The target is a DUF6894 domain-containing protein from an unclassified Bosea.

Target sequence: MARFYFDTDDGTAADADDEGVDFPDRESAKNAAHAILAVMIGEKLPISDNIGLRVVVRDEYGRPFYRAGLNLEGAEIPQA

Starting nanobody, numbered sequentially along the chain: EVQLVESGGGLVQAGGSLRLSCVASGITDSSNVMAWYRQPPGNERDWVATIAGSLKFYADSVKGRFTVSRDNAKNTLYLQMNSLEPEDTATYYCWDAFNDIWGQGTLVTVSS

Co-folded model of the target and the binder:
């Protein structure tokens, strides 16, 4: 078990994780980062046609080792 | 996009000090999570320090000697390096974590 830290940016606000969560390994922490993105996108819909969400995972020493993101990109289709 | 430019590297004698700067510019602001890495000659790139919001973290090899900080008004990340040792000789890079962007690097040479 090691403590991992999940820093997030939802396009309007960034949050640096000072608490952390324990996981058995880095792979488990990466999966948790994906789950965090899923929650973040759920909270954002249906607000905008452009959404950029990012997470960075730091190890117990504060070293970043994984990043992930989600983008929603909507556009009007021009009408002839 | 963000562009990163490091400066402040040079030749310094052991026991000396240098302050590195990393200026972020572009359409978007630099991210809340940034880091310094270094690549010694002929070696892999090593993590040096992270700043995440107001939180600061350091590799064991630099704790007590190096300080990471930033000036949000100038969109600039700093690395204050004190009590430099020959083993600190490397090209130093800044990294923007959310944008996954690296600077070009600045060379620091510490002579004995």
């Amino acid at each position: 078990m090691a403590r991992f830290y999940f820093d997030t940016d939802d396009g309007t606000a960034a949050d640096a994780d000072d608490e952390g969560v324990d996981f058995p390994d880095r792979e488990s922490a990466k999966n948790a980062a994906h789950a965090i993105l899923a929650v973040m996108i759920g909270e954002k819909l249906p607000i905008s046609d452009n959404i950029g969400l990012r997470v960075v995972v730091r190890d117990e020493y504060g070293r970043p080792f994984y990043r992930a993101g989600l983008n929603l990109e909507g556009a009007e289709i021009p009408q002839a | 996009e963000v562009q990163l430019v490091e400066s402040g590297g040079g030749l310094v004698q052991a026991g000396g000090s240098l302050r590195l700067s990393c200026v972020a510019s572009g359409i978007t602001d630099s991210s809340n999570v940034m880091a310094w890495y270094r690549q010694p000659p002929g070696n892999e790139r090593d993590w040096v320090a992270t700043i995440a919001g107001s939180l600061k973290f350091y590799a064991d090899s630099v704790k007590g000697r190096f300080t990471v900080s930033r000036d949000n008004a100038k969109n600039t990340l700093y690395l204050q390096m004190n009590s430099l040792e020959p083993e600190d000789t490397a090209t130093y890079y800044c990294w923007d974590a959310f944008n996954d962007i690296w600077g070009q690097g600045t060379l620091v040479t510490v002579s004995s």

All structures and binding effects described here come from computation rather than measurement.

## Step 1: N32F

The CDR1 replacement N32F is predicted to strengthen binding greatly. Asparagine meets only target A14, whereas phenylalanine lies along A14, D15 and A16, probably burying more of this loop. The variant becomes the parent sequence.

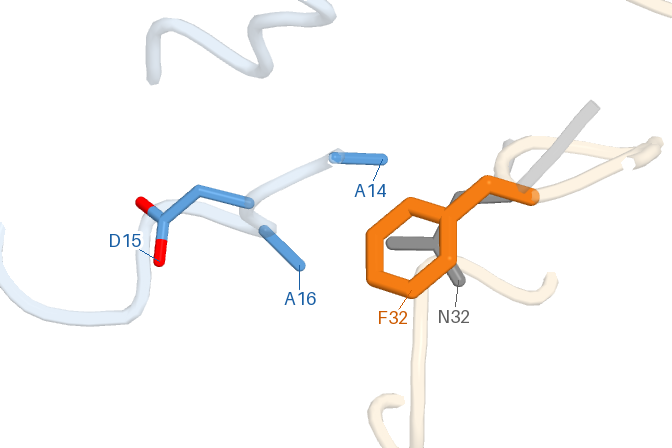
N32F beside target A14, D15 and A16, with the old side chain gray, the new one orange and target residues blue. Dashes in these pictures mark polar contacts in a single prediction; a bond that most other predictions lack is treated as absent in the text.

## Step 2: S31D

S31D, in CDR1, leaves predicted binding about the same. Neither residue keeps a steady contact with the target, and serine stays.

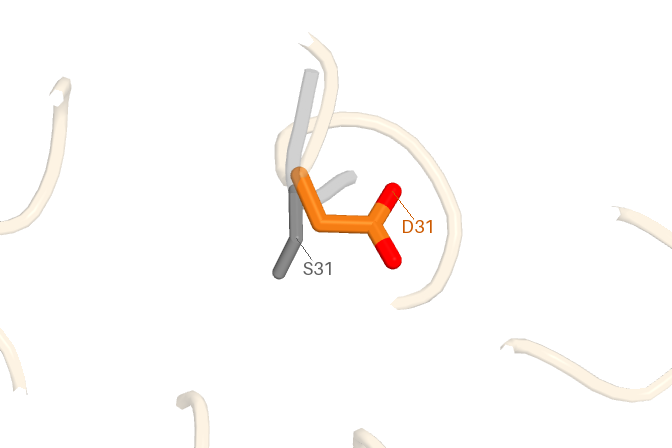
S31D, with no target residue close enough to draw.

## Step 3: L55V and F98V

Together, L55V in CDR2 and F98V in CDR3 are predicted to diminish binding sharply. In the parent sequence, L55 rests against target D18, while F98 covers two target strands at D7–D9 and R54–V56. The variant cannot be placed reliably on the target and is discarded. Losing the broad ring is a plausible cause, but the two effects cannot be separated.

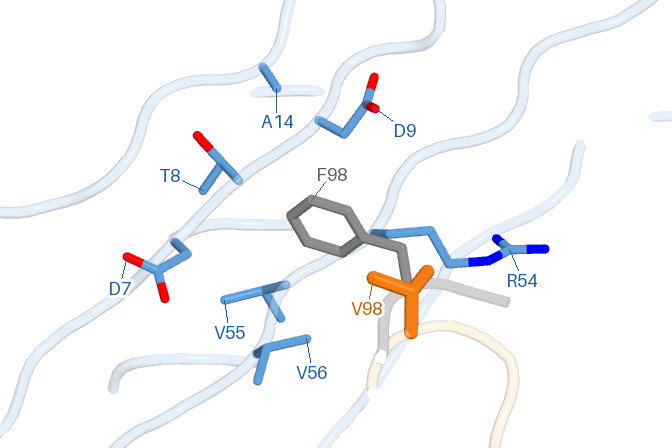
F98V amid target D7–D9, A14 and R54–V56.

## Step 4: A52T

With A52T in CDR2, the nanobody is predicted to bind more tightly. Alanine only grazes target D7, A16 and R58. Threonine fits against all three and forms a hydrogen bond with D7, whose carboxylate is a natural partner for a hydroxyl. The replacement is carried forward.

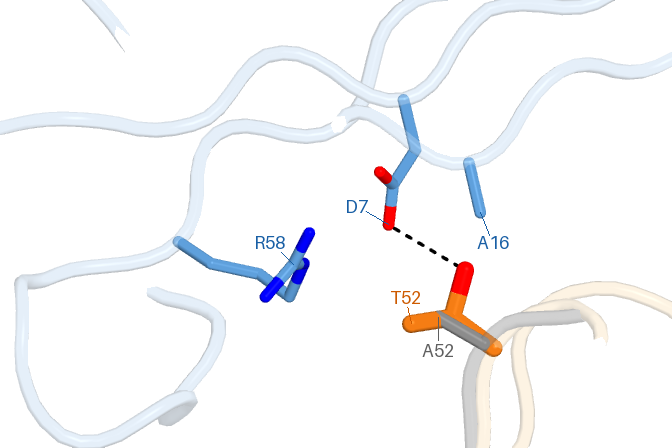
A52T among target D7, A16 and R58.

## Step 5: G53V

G53V, in CDR2, is predicted to weaken binding markedly. Glycine skims target A16, while valine meets A14. Binder F32 shifts from target D15 and A16 toward D7 and T8, and framework W47 loses target G62. Although binder D29 gains a salt bridge to target R54, the loop seems to accommodate the branched side chain poorly, and glycine stays.

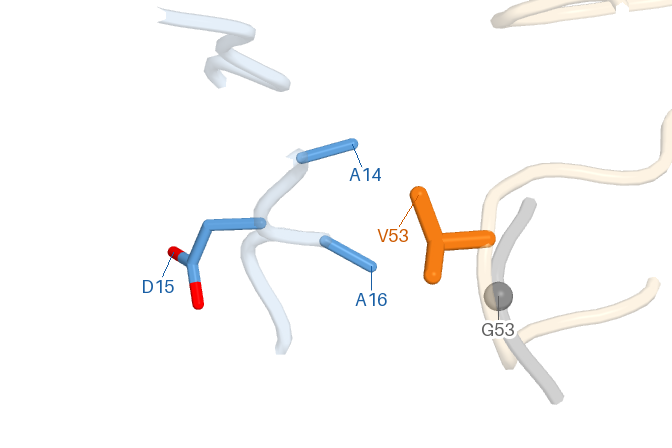
G53V near target A14, D15 and A16.

## Step 6: F98Y

Predicted binding is essentially unchanged by F98Y in CDR3. The ring leaves target D7–D9 and V55 for R67–G69, keeping R54, V56 and the backbone hydrogen bond to R67. Binder D29 now forms a salt bridge with target R54 but also approaches the like-charged D9. Gains and losses may cancel, and the parent sequence stands.

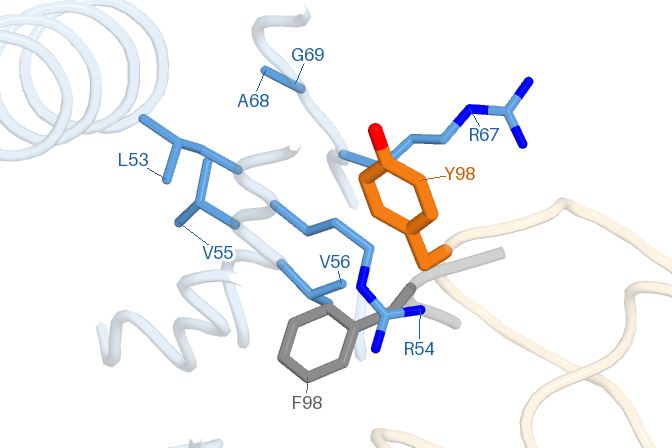
F98Y beside target L53–V56 and R67–G69.

## Step 7: S31D

On the parent sequence that now carries T52, S31D again makes no appreciable difference to predicted binding. Neither side chain engages the target steadily, and serine remains.

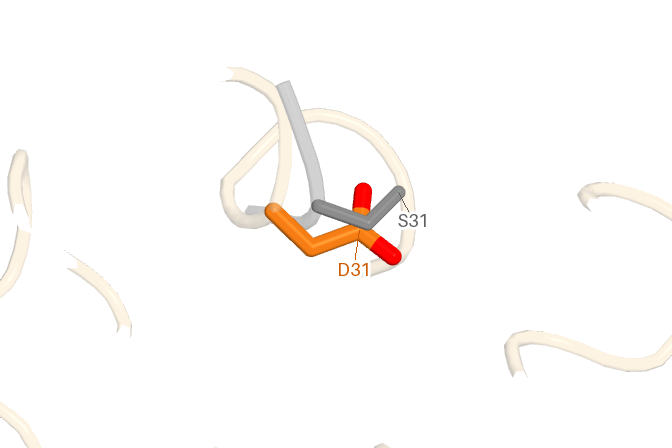
S31D, with no target residue within drawing range.

## Step 8: G53S

A large loss of binding strength is predicted for G53S. Serine, like glycine, only brushes target A16. Binder S54 gains a hydrogen bond to target D18, but T52 loses its bond to target D7, and F32 leaves target D15 and A16. Since valine also fares badly, the position may need glycine's small size or backbone freedom, and glycine is retained.

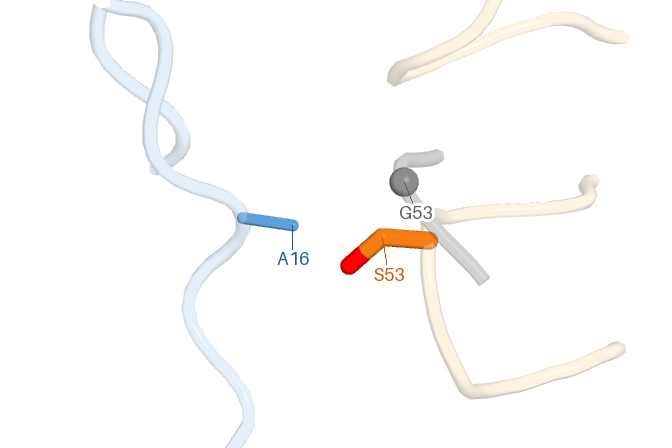
G53S next to target A16.

## Step 9: F57N

The CDR2 replacement F57N is predicted to diminish binding. Phenylalanine spans target R58, Y61 and G62, whereas asparagine reaches only G62, and binder T52 also loses R58. A small amide probably cannot cover this patch as a ring does, so F57 stays.

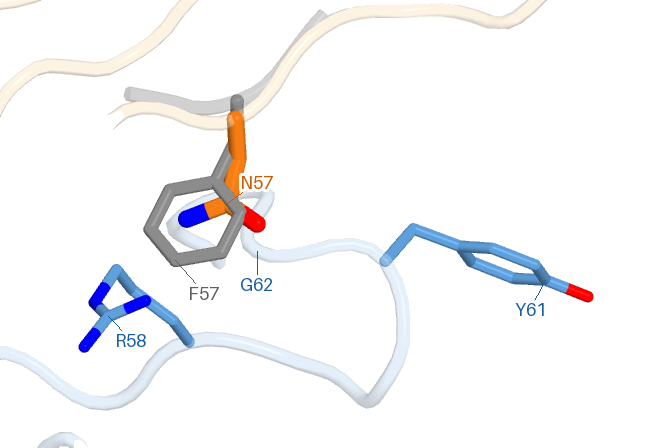
F57N facing target R58, Y61 and G62.

## Step 10: V33H

The CDR1 variant V33H is predicted to bind about as tightly as the parent sequence. Valine leans against target D7, while histidine hydrogen-bonds to it and contacts V56 and R58. The cost of burying a polar ring may offset these additions, and valine is kept.

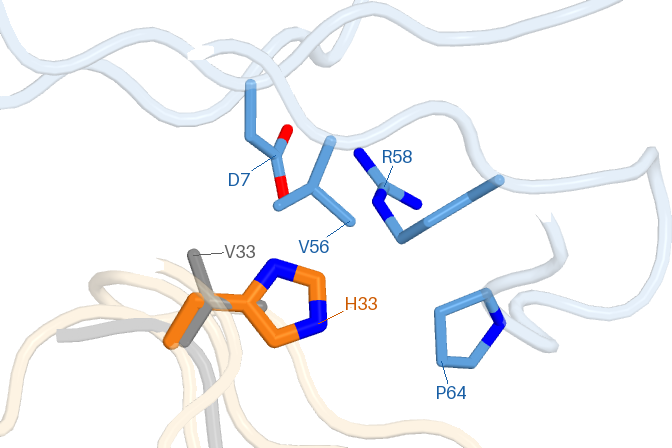
V33H among target D7, V56, R58 and P64.

## Step 11: D29L and F98Y

Combining D29L in CDR1 with F98Y is predicted to boost binding. Neither residue at position 29 contacts the target steadily. Y98 rests on target D9 and R54, covering less than phenylalanine, but it adds hydrogen bonds to the backbone of target G52 and, through its own backbone, to R54. Binder F32 moves from target D15 and A16 onto D7–D9.

F98Y alone was neutral and left binder D29 near target D9, so removing that charge may let both rings settle differently. D29L is not tested alone, and both replacements enter the parent sequence.

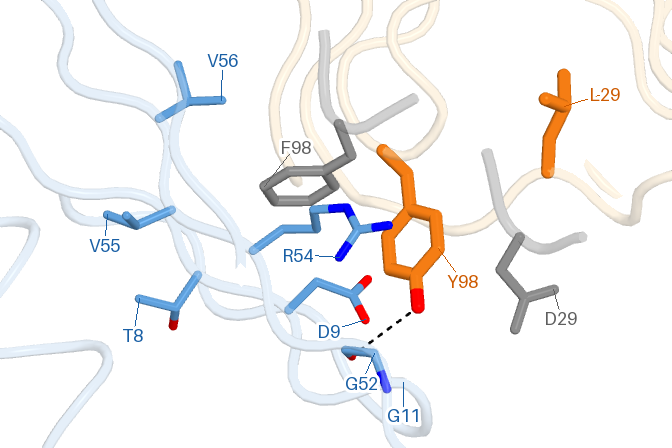
F98Y and D29L, with target T8, D9, G11, G52 and R54–V56.

## Step 12: T52S

T52S has little effect on predicted binding. Serine gives up threonine's snug fit against target D7, A16 and R58 but keeps the hydrogen bond to D7, while binder L55 picks up target A16. Given alanine's poorer result, the hydroxyl seems more important than the methyl. Threonine stays.

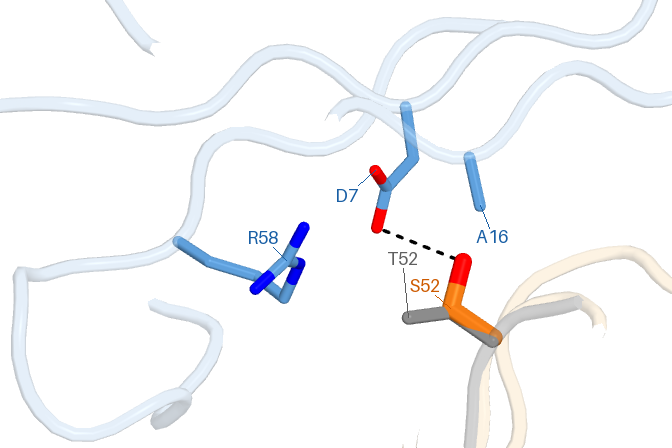
T52S near target D7, A16 and R58.

## Step 13: F32Q and L55K

The variant carrying F32Q and L55K is predicted to bind far more weakly. F32 by now covers target D7–D9, A14, R54 and V56, whereas glutamine makes no lasting contact. K55 keeps leucine's contact with target D18 and adds a salt bridge to it. The lost ring is the likelier cause, although neither replacement is isolated, and both are dropped.

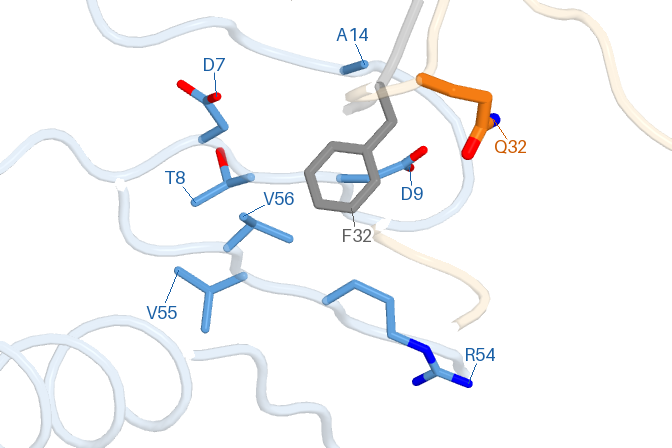
F32Q beside target D7–D9, A14 and R54–V56.

## Step 14: F32Y

F32Y is predicted to weaken binding severely. Tyrosine merely grazes target D9 instead of filling phenylalanine's site. Binder Y98 also trades its hydrogen bond to the backbone of target G52 for one to T8. The site may have no room or partner for the extra hydroxyl, and F32 remains.

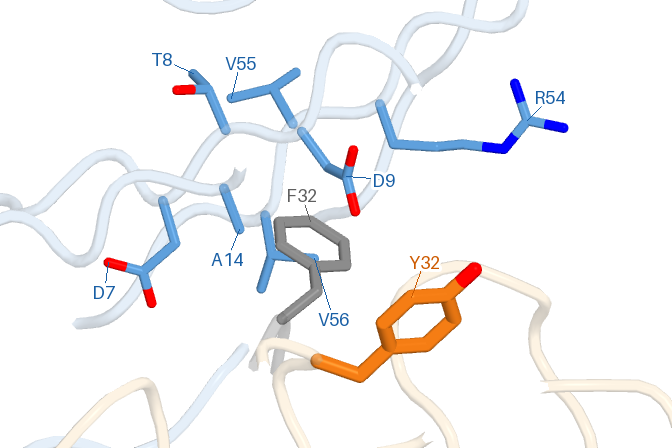
F32Y with target D7–D9, A14 and R54–V56.

## Step 15: D100N

In CDR3, D100N is predicted to diminish binding. Both residues lie against target R67, but binder A97 loses its backbone hydrogen bond to that arginine. Aspartate formed a salt bridge with R67 in the starting design. Although the parent sequence no longer shows that bridge, charge attraction may still steady the loop, and D100 is kept.

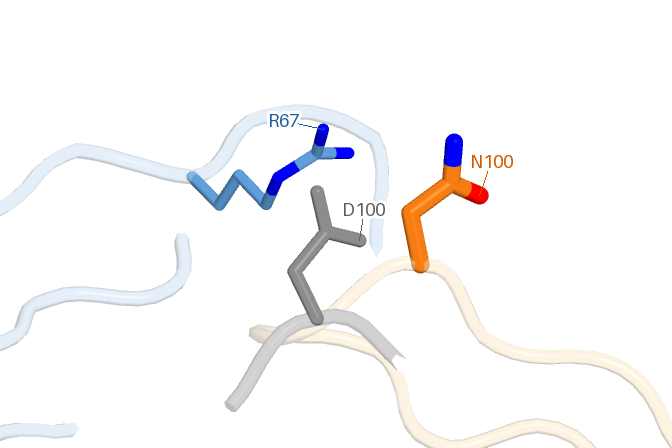
D100N against target R67.

## Step 16: F32L

With F32L, the nanobody is predicted to bind more weakly. Leucine keeps none of phenylalanine's contacts steadily, and binder Y98 loses its hydrogen bonds to target G52 and R54. Hydrophobicity alone appears insufficient, as the flat ring may also help position Y98. The replacement is rejected.

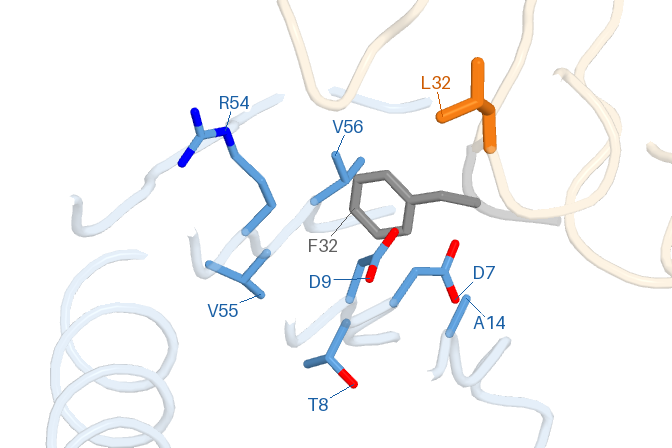
F32L near target D7–D9, A14 and R54–V56.

## Step 17: S31Y

Predicted binding holds steady with S31Y. Despite its size, tyrosine only skims target A14, as serine does, and the parent sequence is unchanged.

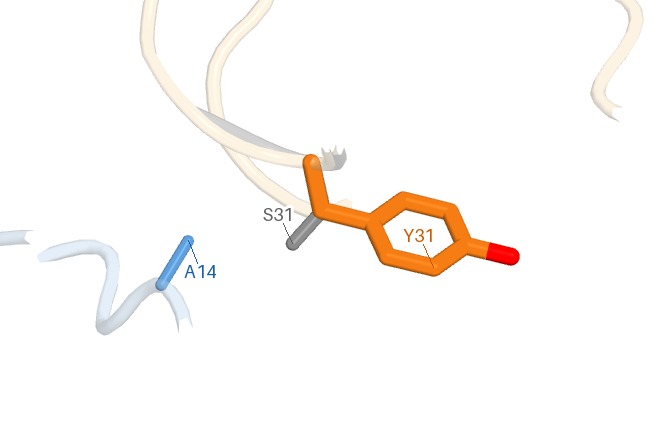
S31Y beside target A14.

## The final design

The best design, from step 11, carries D29L, N32F, A52T and F98Y. Its interface is modelled with confidence, and it is predicted to bind far more tightly than the starting nanobody.

Final sequence: EVQLVESGGGLVQAGGSLRLSCVASGITLSSFVMAWYRQPPGNERDWVATITGSLKFYADSVKGRFTVSRDNAKNTLYLQMNSLEPEDTATYYCWDAYNDIWGQGTLVTVSS

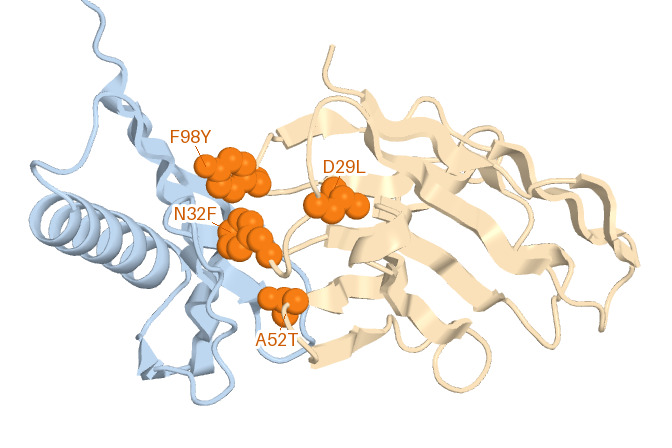
The final complex, with the target pale blue, the binder pale orange and the side chains that differ from the start as orange spheres.

## What this target wants from a binder

The predictions favor aromatic rings over the target strands at D7–D9 and R54–V56. Binder position 32 does best with phenylalanine, and position 98 accepts phenylalanine or tyrosine, with the better result from tyrosine paired with L29. In CDR2, they favor a small hydroxyl side chain at 52 for target D7, glycine at 53, and phenylalanine at 57 over target R58, Y61 and G62. Aspartate is preferred to asparagine at 100, beside target R67. Binder W47, T50 and W95 contact the target's G62–P64 loop, but their preferences are untested.

The models argue against tyrosine or leucine at 32, valine or serine at 53, asparagine at 57, and the pairs L55V with F98V and F32Q with L55K. Position 31 tolerates both replacements tried and 33 accepts histidine, without predicted gain. An added hydrogen bond or salt bridge is no assurance of tighter predicted binding, particularly when existing contacts are lost with it.